# Antibody Fv mutants against a phosphotyrosine protein phosphatase I domain-containing protein

The Fv covers a surface where the two ends of the target chain come together: the N-terminal strand and its neighbours, the C-terminal helix and tail, and a short loop beside them. The target is a phosphotyrosine protein phosphatase I domain-containing protein, possibly represented here by a single domain.

Target sequence: MNVLFVCSRNQWRSPTAEQVFRRYSTLAVRSAGTSRNARKSVSHDLLQWADVICVMEHKHKNRLMAEYRRIIENKPLYVLDIPDDYRYMDPALVQLLEELVPEKLGITG

Starting Fv: VH: QVQLVQSGAEVKKPGASVKVSCKASGYTFTRAAMHWVRQAPGQGLEWMGYIFPRSGITKYNEKFRGKATMTSDTSASTAYMELSSLRSDDTAVYYCARQTSFIRGMDYWGQGTTVTVSS VL: DIVMTQSPSTLSASVGDRVTITCKASQDVDNRLAWYQQKPGKAPKLLISDATSLQSGVPSRFSGSGSGTEFTLTISSLQPDDFATYFCQQSSGETYTFGQGTKLEIK

Structure prediction before any mutation:
């Protein structure tokens, strides 16, 4: 399963998700940001690669739908509702991701 | 204990379809991937694809895209694989196999379902 | 697709022998490699995951080594129960692929 994690700048939340879920044997994971200033910006190719998209907030879903509707409208997309309150690999962020993502995807954590 | 029990052998004519079932027990069906693997007579193993039962997300080996359709019924803990437009070279044993997120391998396999396509 | 090439295709050996089966990947698969044993008329059985991790209930005479593109399955002292066909399988690519198999026969 190819999973794309999306936040605004690809600095803290989505790179943490990428790192946490790299160990899962049934997943291939990448991360990106919706901002033009992101470390890795979302692209047409990256969205096509994804089987499922996990965004941190509803604003990320809205941004993707506005620009990339045709690619993503038929893909599973989950909003995790994780606010921009965490730095990279914050233990509280890691715990939230491990509670939310496996349940959404139907995998064992 | 984990068990995968597949439907019985099938004999089909060219052009027909077949739907193989794989009933899972002894684990949470919606928390593991289910793979399908083909083995033609006297030949090796071919990975056909997988399904994640909870989400319905599937991935197919390109060779079987348009030939195979993988589905599941979570209320019955059962995975299905349907082959369409059968040809004689679809004659094989078809296995279902489980993969958990803990290991990089298929740790439990069904007994196999022999599908024979003959004119 | 990542091509997995096993060698030898057929191996004749005696009980008590040390045997080695090699699997080569057409590109780097890291440690995303599994080994399976299959006896005639039976489903494959997982022996080793993650290139080197022995599965529960598998005898300690089986071991795996390697990473990247070259991997080895070793049986340190062959037993009668070990005569079977062995497959490697990679899970690094978009499509999972098996090696063509190695048939281990009694000499």
């Amino acid at each position: 399963m190819n999973v794309l994690f999306v936040c605004s700048r690809n600095q803290w939340r989505s790179p943490t998700a990428e790192q946490v879920f790299r160990r899962y044997s049934t997943l291939a994971v990448r991360s990106a940001g919706t901002s033009r200033n992101a470390r890795k910006s979302v692209s047409h190719d990256l969205l096509q690669w994804a089987d499922v998209i996990c965004v941190m907030e509803h604003k990320h879903k809205n941004r993707l739908m506005a620009e990339y509707r045709r690619i993503i409208e038929n893909k599973p997309l989950y909003v995790l509702d994780i606010p921009d309150d965490y730095r990279y690999m914050d233990p509280a962020l890691v715990q939230l991701l491990e509670e939310l993502v496996p349940e959404k995807l139907g995998i064992t954590g | 204990q984990v068990q995968l029990v597949q439907s019985g052998a099938e004999v089909k004519k060219p052009g027909a379809s077949v739907k193989v079932s794989c009933k899972a027990s002894g684990y949470t069906f919606t928390r593991a991937a289910m793979h399908w693997v083909r083995q033609a007579p006297g030949q090796g193993l071919e990975w056909m694809g997988y399904i994640f039962p909870r989400s319905g997300i599937t991935k197919y080996n390109e060779k079987f895209r348009g030939k195979a359709t993988m589905t599941s019924d979570t209320s019955a803990s059962t995975a299905y694989m349907e082959l369409s437009s059968l040809r004689s070279d679809d004659t094989a044993v078809y296995y279902c196999a489980r993969q958990t997120s803990f290991i990089r391998g298929m740790d439990y396999w069904g007994q196999g379902t022999t599908v024979t396509v003959s004119s | 697709d990542i091509v997995m090439t096993q060698s030898p295709s057929t191996l004749s050996a005696s009980v008590g022998d040390r045997v080695t089966i090699t699997c080569k990947a057409s590109q780097d698969v890291d440690n995303r490699l599994a080994w399976y044993q299959q006896k005639p008329g039976k489903a494959p059985k997982l022996l080793i995951s993650d290139a080197t991790s022995l599965q529960s209930g598998v005898p300690s005479r089986f071991s795996g080594s390697g990473s990247g593109t070259e991997f080895t399955l070793t049986i340190s002292s062959l037993q009668p129960d070990d005569f079977a066909t062995y497959f490697c399988q990679q899970s690094s690519g978009e499509t999972y692929t098996f090696g063509q198999g190695t048939k281990l026969e009694i000499k």

HC and LC mark the antibody's heavy and light chains, numbered sequentially rather than by an antibody convention. At the start, CDR-H2 surrounds target M1 and forms salt bridges with target D51 and E103. CDR-H3 follows the target loop from Y24 to T26, CDR-H1 meets the tail at target T108, and LC E94 hydrogen-bonds to target N2 and W49.

All structures and outcomes here are predictions, with no measured affinities behind them. Each mutant is compared with its parent, the best design up to that point.

1. HC R104->S is superior by the score and becomes the parent. The CDR-H3 arginine rests against target S25, whereas serine has no lasting contact. HC T100 and S101 lose hydrogen bonds, but LC R32 gains one to the backbone of target R22. Removing a long, charged side chain may let the light chain settle closer.

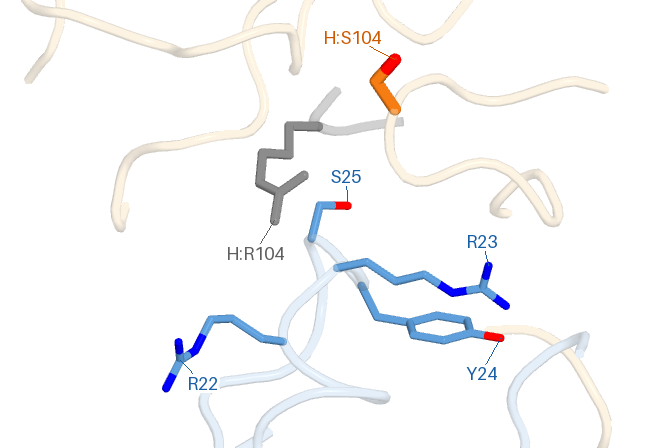
HC R104->S beside target R22 to S25, with the old side chain gray, the new one orange and target residues blue. These views use one predicted model apiece and draw its polar contacts as dashes; the description keeps to bonds found in a majority of the models.

2. HC A33->F scores about level with the parent and is not kept. In CDR-H1, alanine only grazes target G106, while the phenyl ring lies against target M1 and T26. CDR-H3 also gains hydrogen bonds to the target loop. However, HC F52 loses its packing on those same M1 and T26 residues, and HC R54 loses its salt bridge to target E103, so gains and losses plausibly cancel.

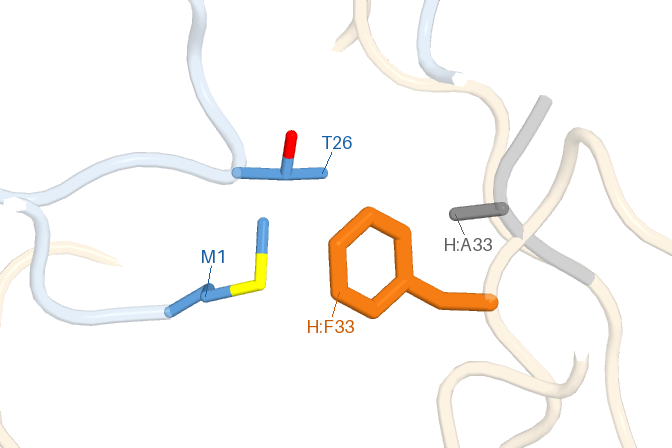
HC A33->F with target M1 and T26.

3. With HC S55->L, the mutant is superior and is carried forward. The CDR-H2 serine makes only glancing contact with target M1; leucine reaches target Y78 and L105. Covering these aromatic and aliphatic side chains with a nonpolar group is a likely source of the gain. HC S101 and LC R32 also pick up hydrogen bonds to the target backbone, while HC I103 loses its bond to target S25.

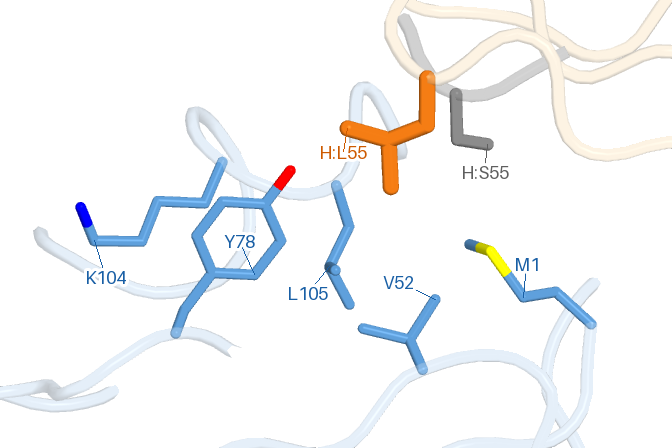
HC S55->L among target M1, V52, Y78, K104 and L105.

4. HC S104->V leaves the score essentially unchanged, so serine stays. Both residues merely brush target S25. Hydrogen bonds from the CDR-H3 backbone to that residue return, but packing is lost between HC F102 and target Y24 and between LC R32 and target S25. Either compact side chain appears acceptable here.

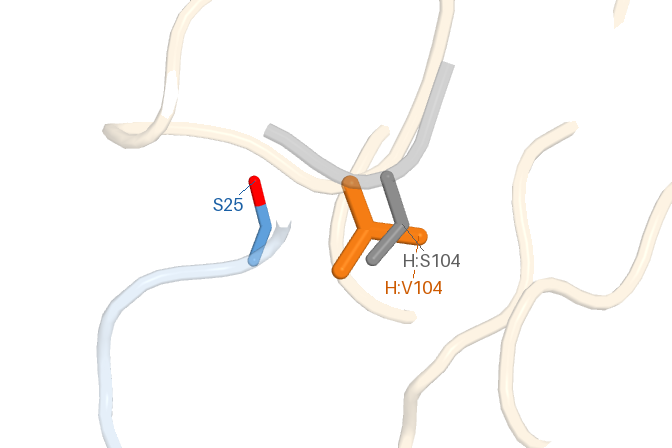
HC S104->V next to target S25.

5. HC A33->F, now made in the parent carrying HC L55, is superior by the score and is retained. Where alanine has no stable contact, the ring again meets target M1 and T26. HC S101 gains a backbone hydrogen bond to target T26, although bonds to target T108 are lost. This time HC F52 gives up target T26 but keeps M1, so the two rings may complement each other. Only HC L55 distinguishes this mutant from mutant 2, showing how a mutation's value can depend on its background.

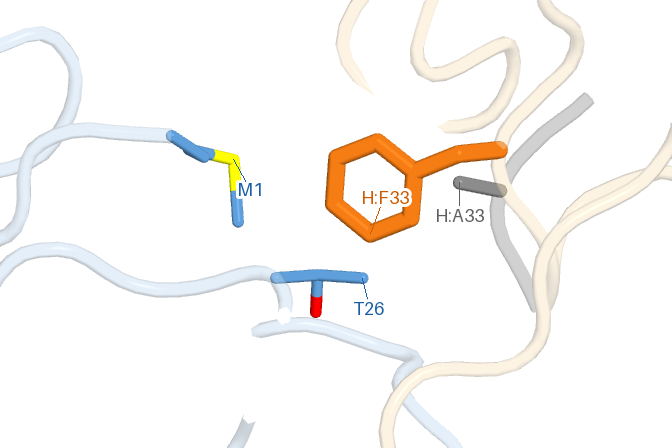
HC A33->F in the HC L55 background, with target M1 and T26.

6. HC F52->W is far inferior to the parent and is dropped. Phenylalanine in this CDR-H2 position sits against target M1 and I107. Tryptophan keeps both, adds target G106 and hydrogen-bonds to the backbone of target L105. These contacts do not explain the large loss, though the bigger ring may be hard to accommodate near HC F33.

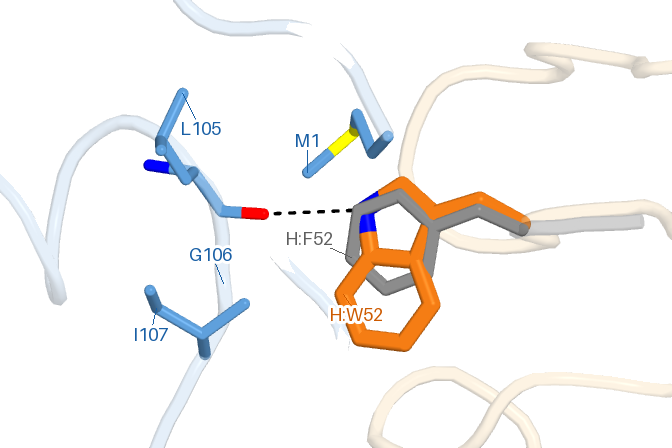
HC F52->W with target M1, L105, G106 and I107.

7. HC R31->N gives an inferior score, and arginine remains. In this parent the CDR-H1 arginine skims the target tail from G106 to T108, while asparagine makes a hydrogen bond to the T108 backbone. The contacts offer no clear cause; arginine's reach or charge may be worth more than that bond.

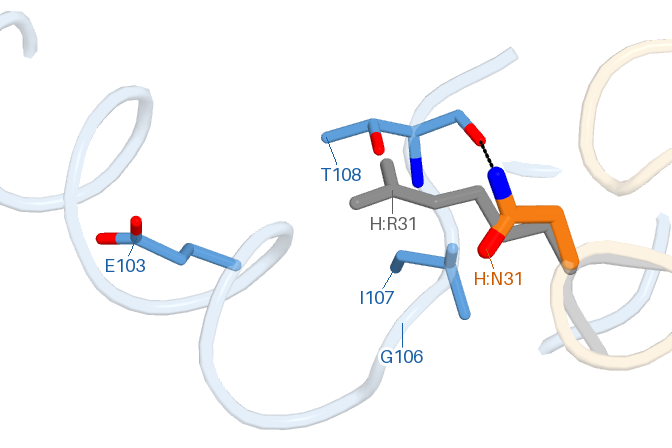
HC R31->N near target E103 and G106 to T108.

8. HC R54->N roughly ties with the parent, which stands. The CDR-H2 arginine lies along target L105 and G106 and hydrogen-bonds to the backbone of target K104. Asparagine bonds to the L105 backbone instead, and HC S101 loses its bond to target T26. A helix end exposes carbonyl groups, which either donor can probably serve.

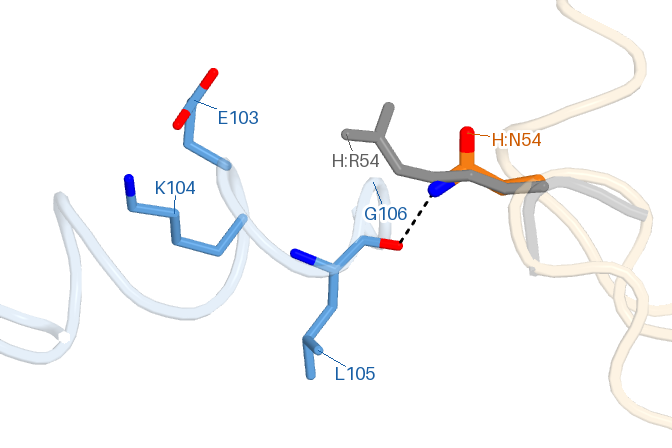
HC R54->N beside target E103 to G106.

9. HC F102->Y makes no appreciable difference to the score and is not adopted. Either ring at this CDR-H3 position contacts target Y24, T108 and G109, although the mutant lacks the parent's backbone hydrogen bond to target S25. The added hydroxyl finds no target partner, consistent with a neutral exchange.

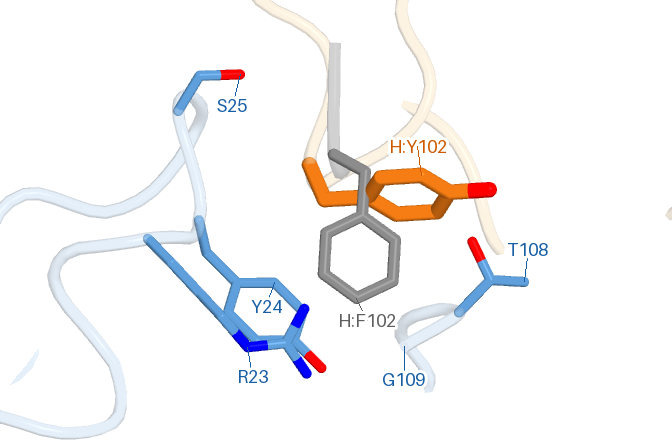
HC F102->Y with target R23 to S25, T108 and G109.

10. By the score, HC K59->T is inferior, so lysine is kept. It forms a salt bridge from CDR-H2 to target D51, whereas the short, neutral threonine makes no persistent contact. Loss of the charge pair is the simplest explanation, though the bond from HC S101 to target T26 also disappears.

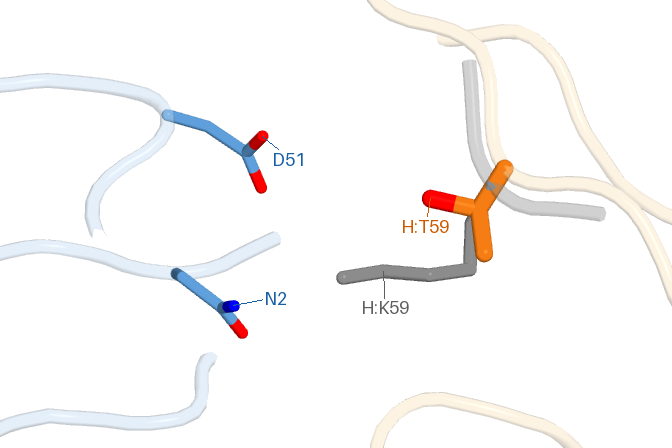
HC K59->T with target N2 and D51.

11. HC Y50->G ranks as inferior and is set aside. The CDR-H2 tyrosine hydrogen-bonds to the backbone of target M1, and glycine leaves nothing to reach it. The mutation removes both ring and hydroxyl and adds backbone flexibility, so this mutant alone cannot say which change matters.

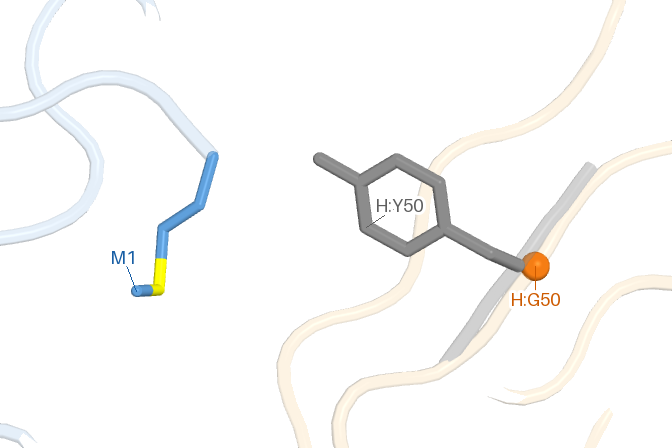
HC Y50->G beside target M1.

12. HC A32->D is far superior by the score and becomes the parent. The CDR-H1 alanine does not engage the target, but aspartate hydrogen-bonds to target T108. Next door, HC R31 gains packing against target G106 and a bond to the backbone of target I107. HC S101 trades its bond to target T26 for one to the T108 backbone, while HC F102 loses its packing on T108. A short hydrogen-bond acceptor seems to organize a polar network around the tail.

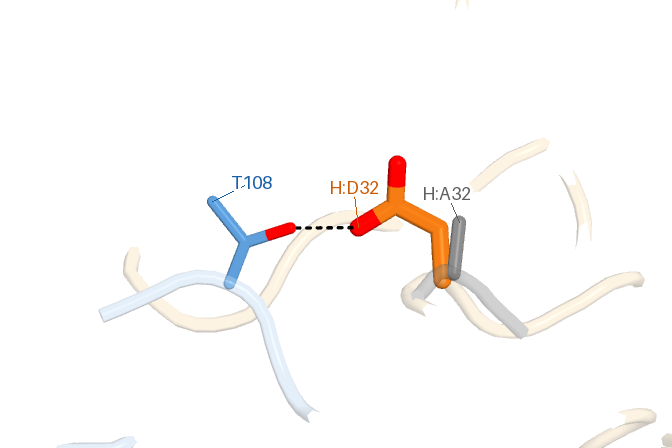
HC A32->D with target T108.

13. HC F102->N comes out about even, leaving the parent in place. The ring's packing against target Y24 and G109 gives way to faint contact with the tail. HC R54 and Q99 gain hydrogen bonds as HC S101 loses some and HC R31 releases target G106. Together with the tyrosine mutant, this suggests a tolerant position that does not require a ring.

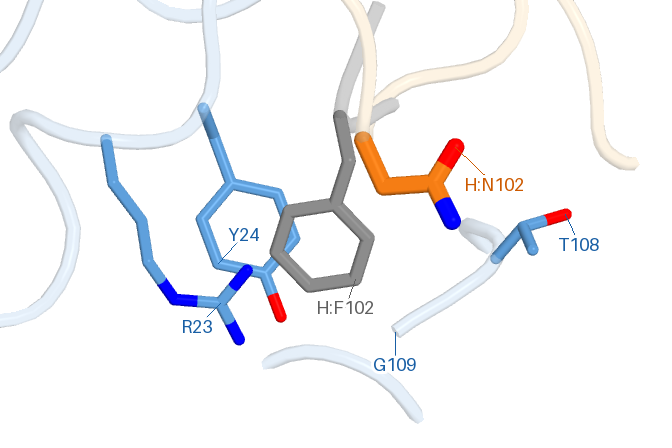
HC F102->N among target R23, Y24, T108 and G109.

14. HC Y50->F proves inferior, and tyrosine stays. Phenylalanine rests against target M1 but cannot make the hydrogen bond to its backbone, and new bonds from HC R54 and Q99 do not make up the difference. Since both glycine and phenylalanine fall short, the hydroxyl is probably the feature that counts.

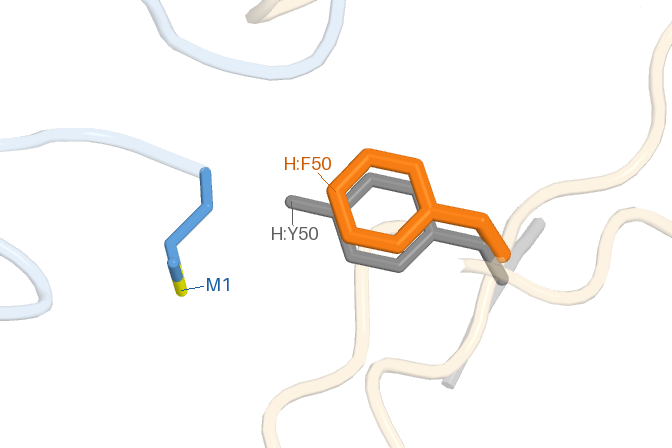
HC Y50->F beside target M1.

15. The HC S101->I mutant is far inferior and goes no further. The CDR-H3 serine links two target segments, pairing backbones with S25 and hydrogen-bonding to the backbone of T108. Isoleucine adds packing against target L27 and I107 and backbone bonds with target T26, but has no hydroxyl for the tail. HC D32 loses target T108, and HC R31 exchanges contacts at target G106 and I107 for a bond to the T108 backbone. The branched, nonpolar group apparently disrupts the polar network there.

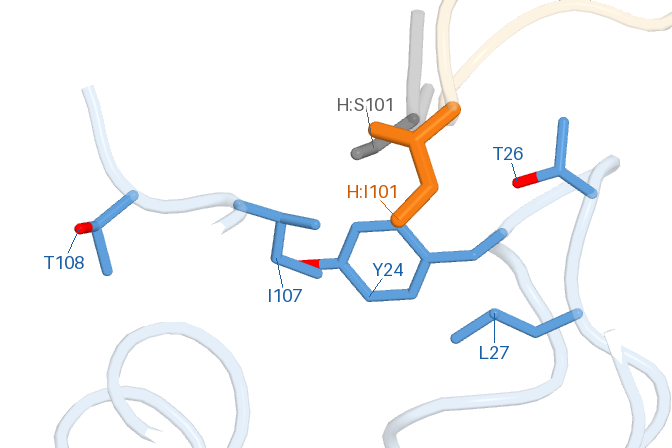
HC S101->I with target Y24, T26, L27, I107 and T108.

16. HC Q99->R is inferior by a wide margin, so the parent is unchanged. Both CDR-H3 residues contact target T26, and arginine adds hydrogen bonds to target S25. HC R54 gains contacts with target L105, but HC K59 loses its salt bridge to target D51, and LC R32 loses its bonds to the backbone of target Y24 and L27. Fitting in a longer, charged side chain may shift the Fv on the target.

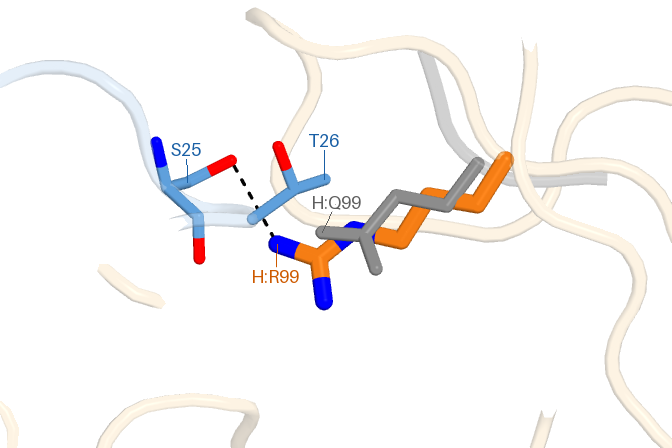
HC Q99->R with target S25 and T26.

The best design overall is mutant 12, which carries HC A32->D, A33->F, S55->L and R104->S. It is far superior to the starting Fv by the score, and its interface is predicted with confidence.

Final Fv: VH: QVQLVQSGAEVKKPGASVKVSCKASGYTFTRDFMHWVRQAPGQGLEWMGYIFPRLGITKYNEKFRGKATMTSDTSASTAYMELSSLRSDDTAVYYCARQTSFISGMDYWGQGTTVTVSS VL: DIVMTQSPSTLSASVGDRVTITCKASQDVDNRLAWYQQKPGKAPKLLISDATSLQSGVPSRFSGSGSGTEFTLTISSLQPDDFATYFCQQSSGETYTFGQGTKLEIK

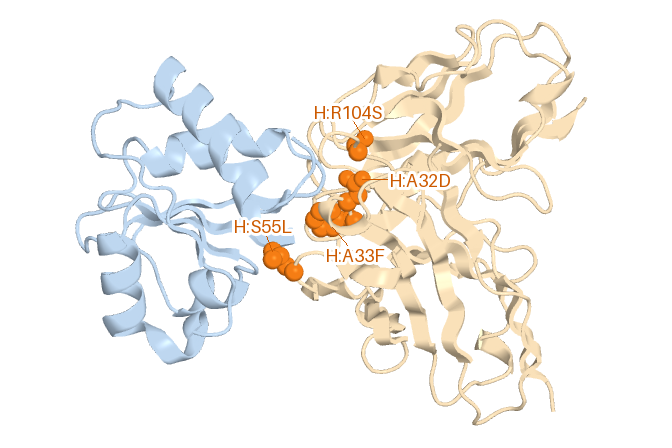
The final complex, with the target pale blue, the Fv pale orange and side chains that differ from the start as orange spheres.

On this target, the predictions favor nonpolar cover around M1 and well-placed hydrogen bonds along the loop and tail. HC F33, F52 and I57 enclose target M1, HC Y50 offers a hydroxyl to its backbone, and HC K59 supplies a positive charge for target D51. Leucine is preferred to serine at HC 55 and appears to make HC F33 useful, although its own packing is not among the final design's steady contacts.

At the target tail, the favored set is a short acceptor at HC D32, a small hydroxyl side chain at HC S101 and arginine at HC 31. Along the target loop, it is glutamine at HC 99 and a compact residue at HC 104, with LC R32 bonding to the target backbone. HC 54 and 102 tolerate the alternatives tried.

The predictions argue against removing the HC Y50 hydroxyl or the HC K59 charge, and most strongly against tryptophan at HC 52, arginine at HC 99 and isoleucine at HC 101. Each of these larger residues adds local contacts yet is far inferior, so a new contact has to be weighed against what it may disturb elsewhere.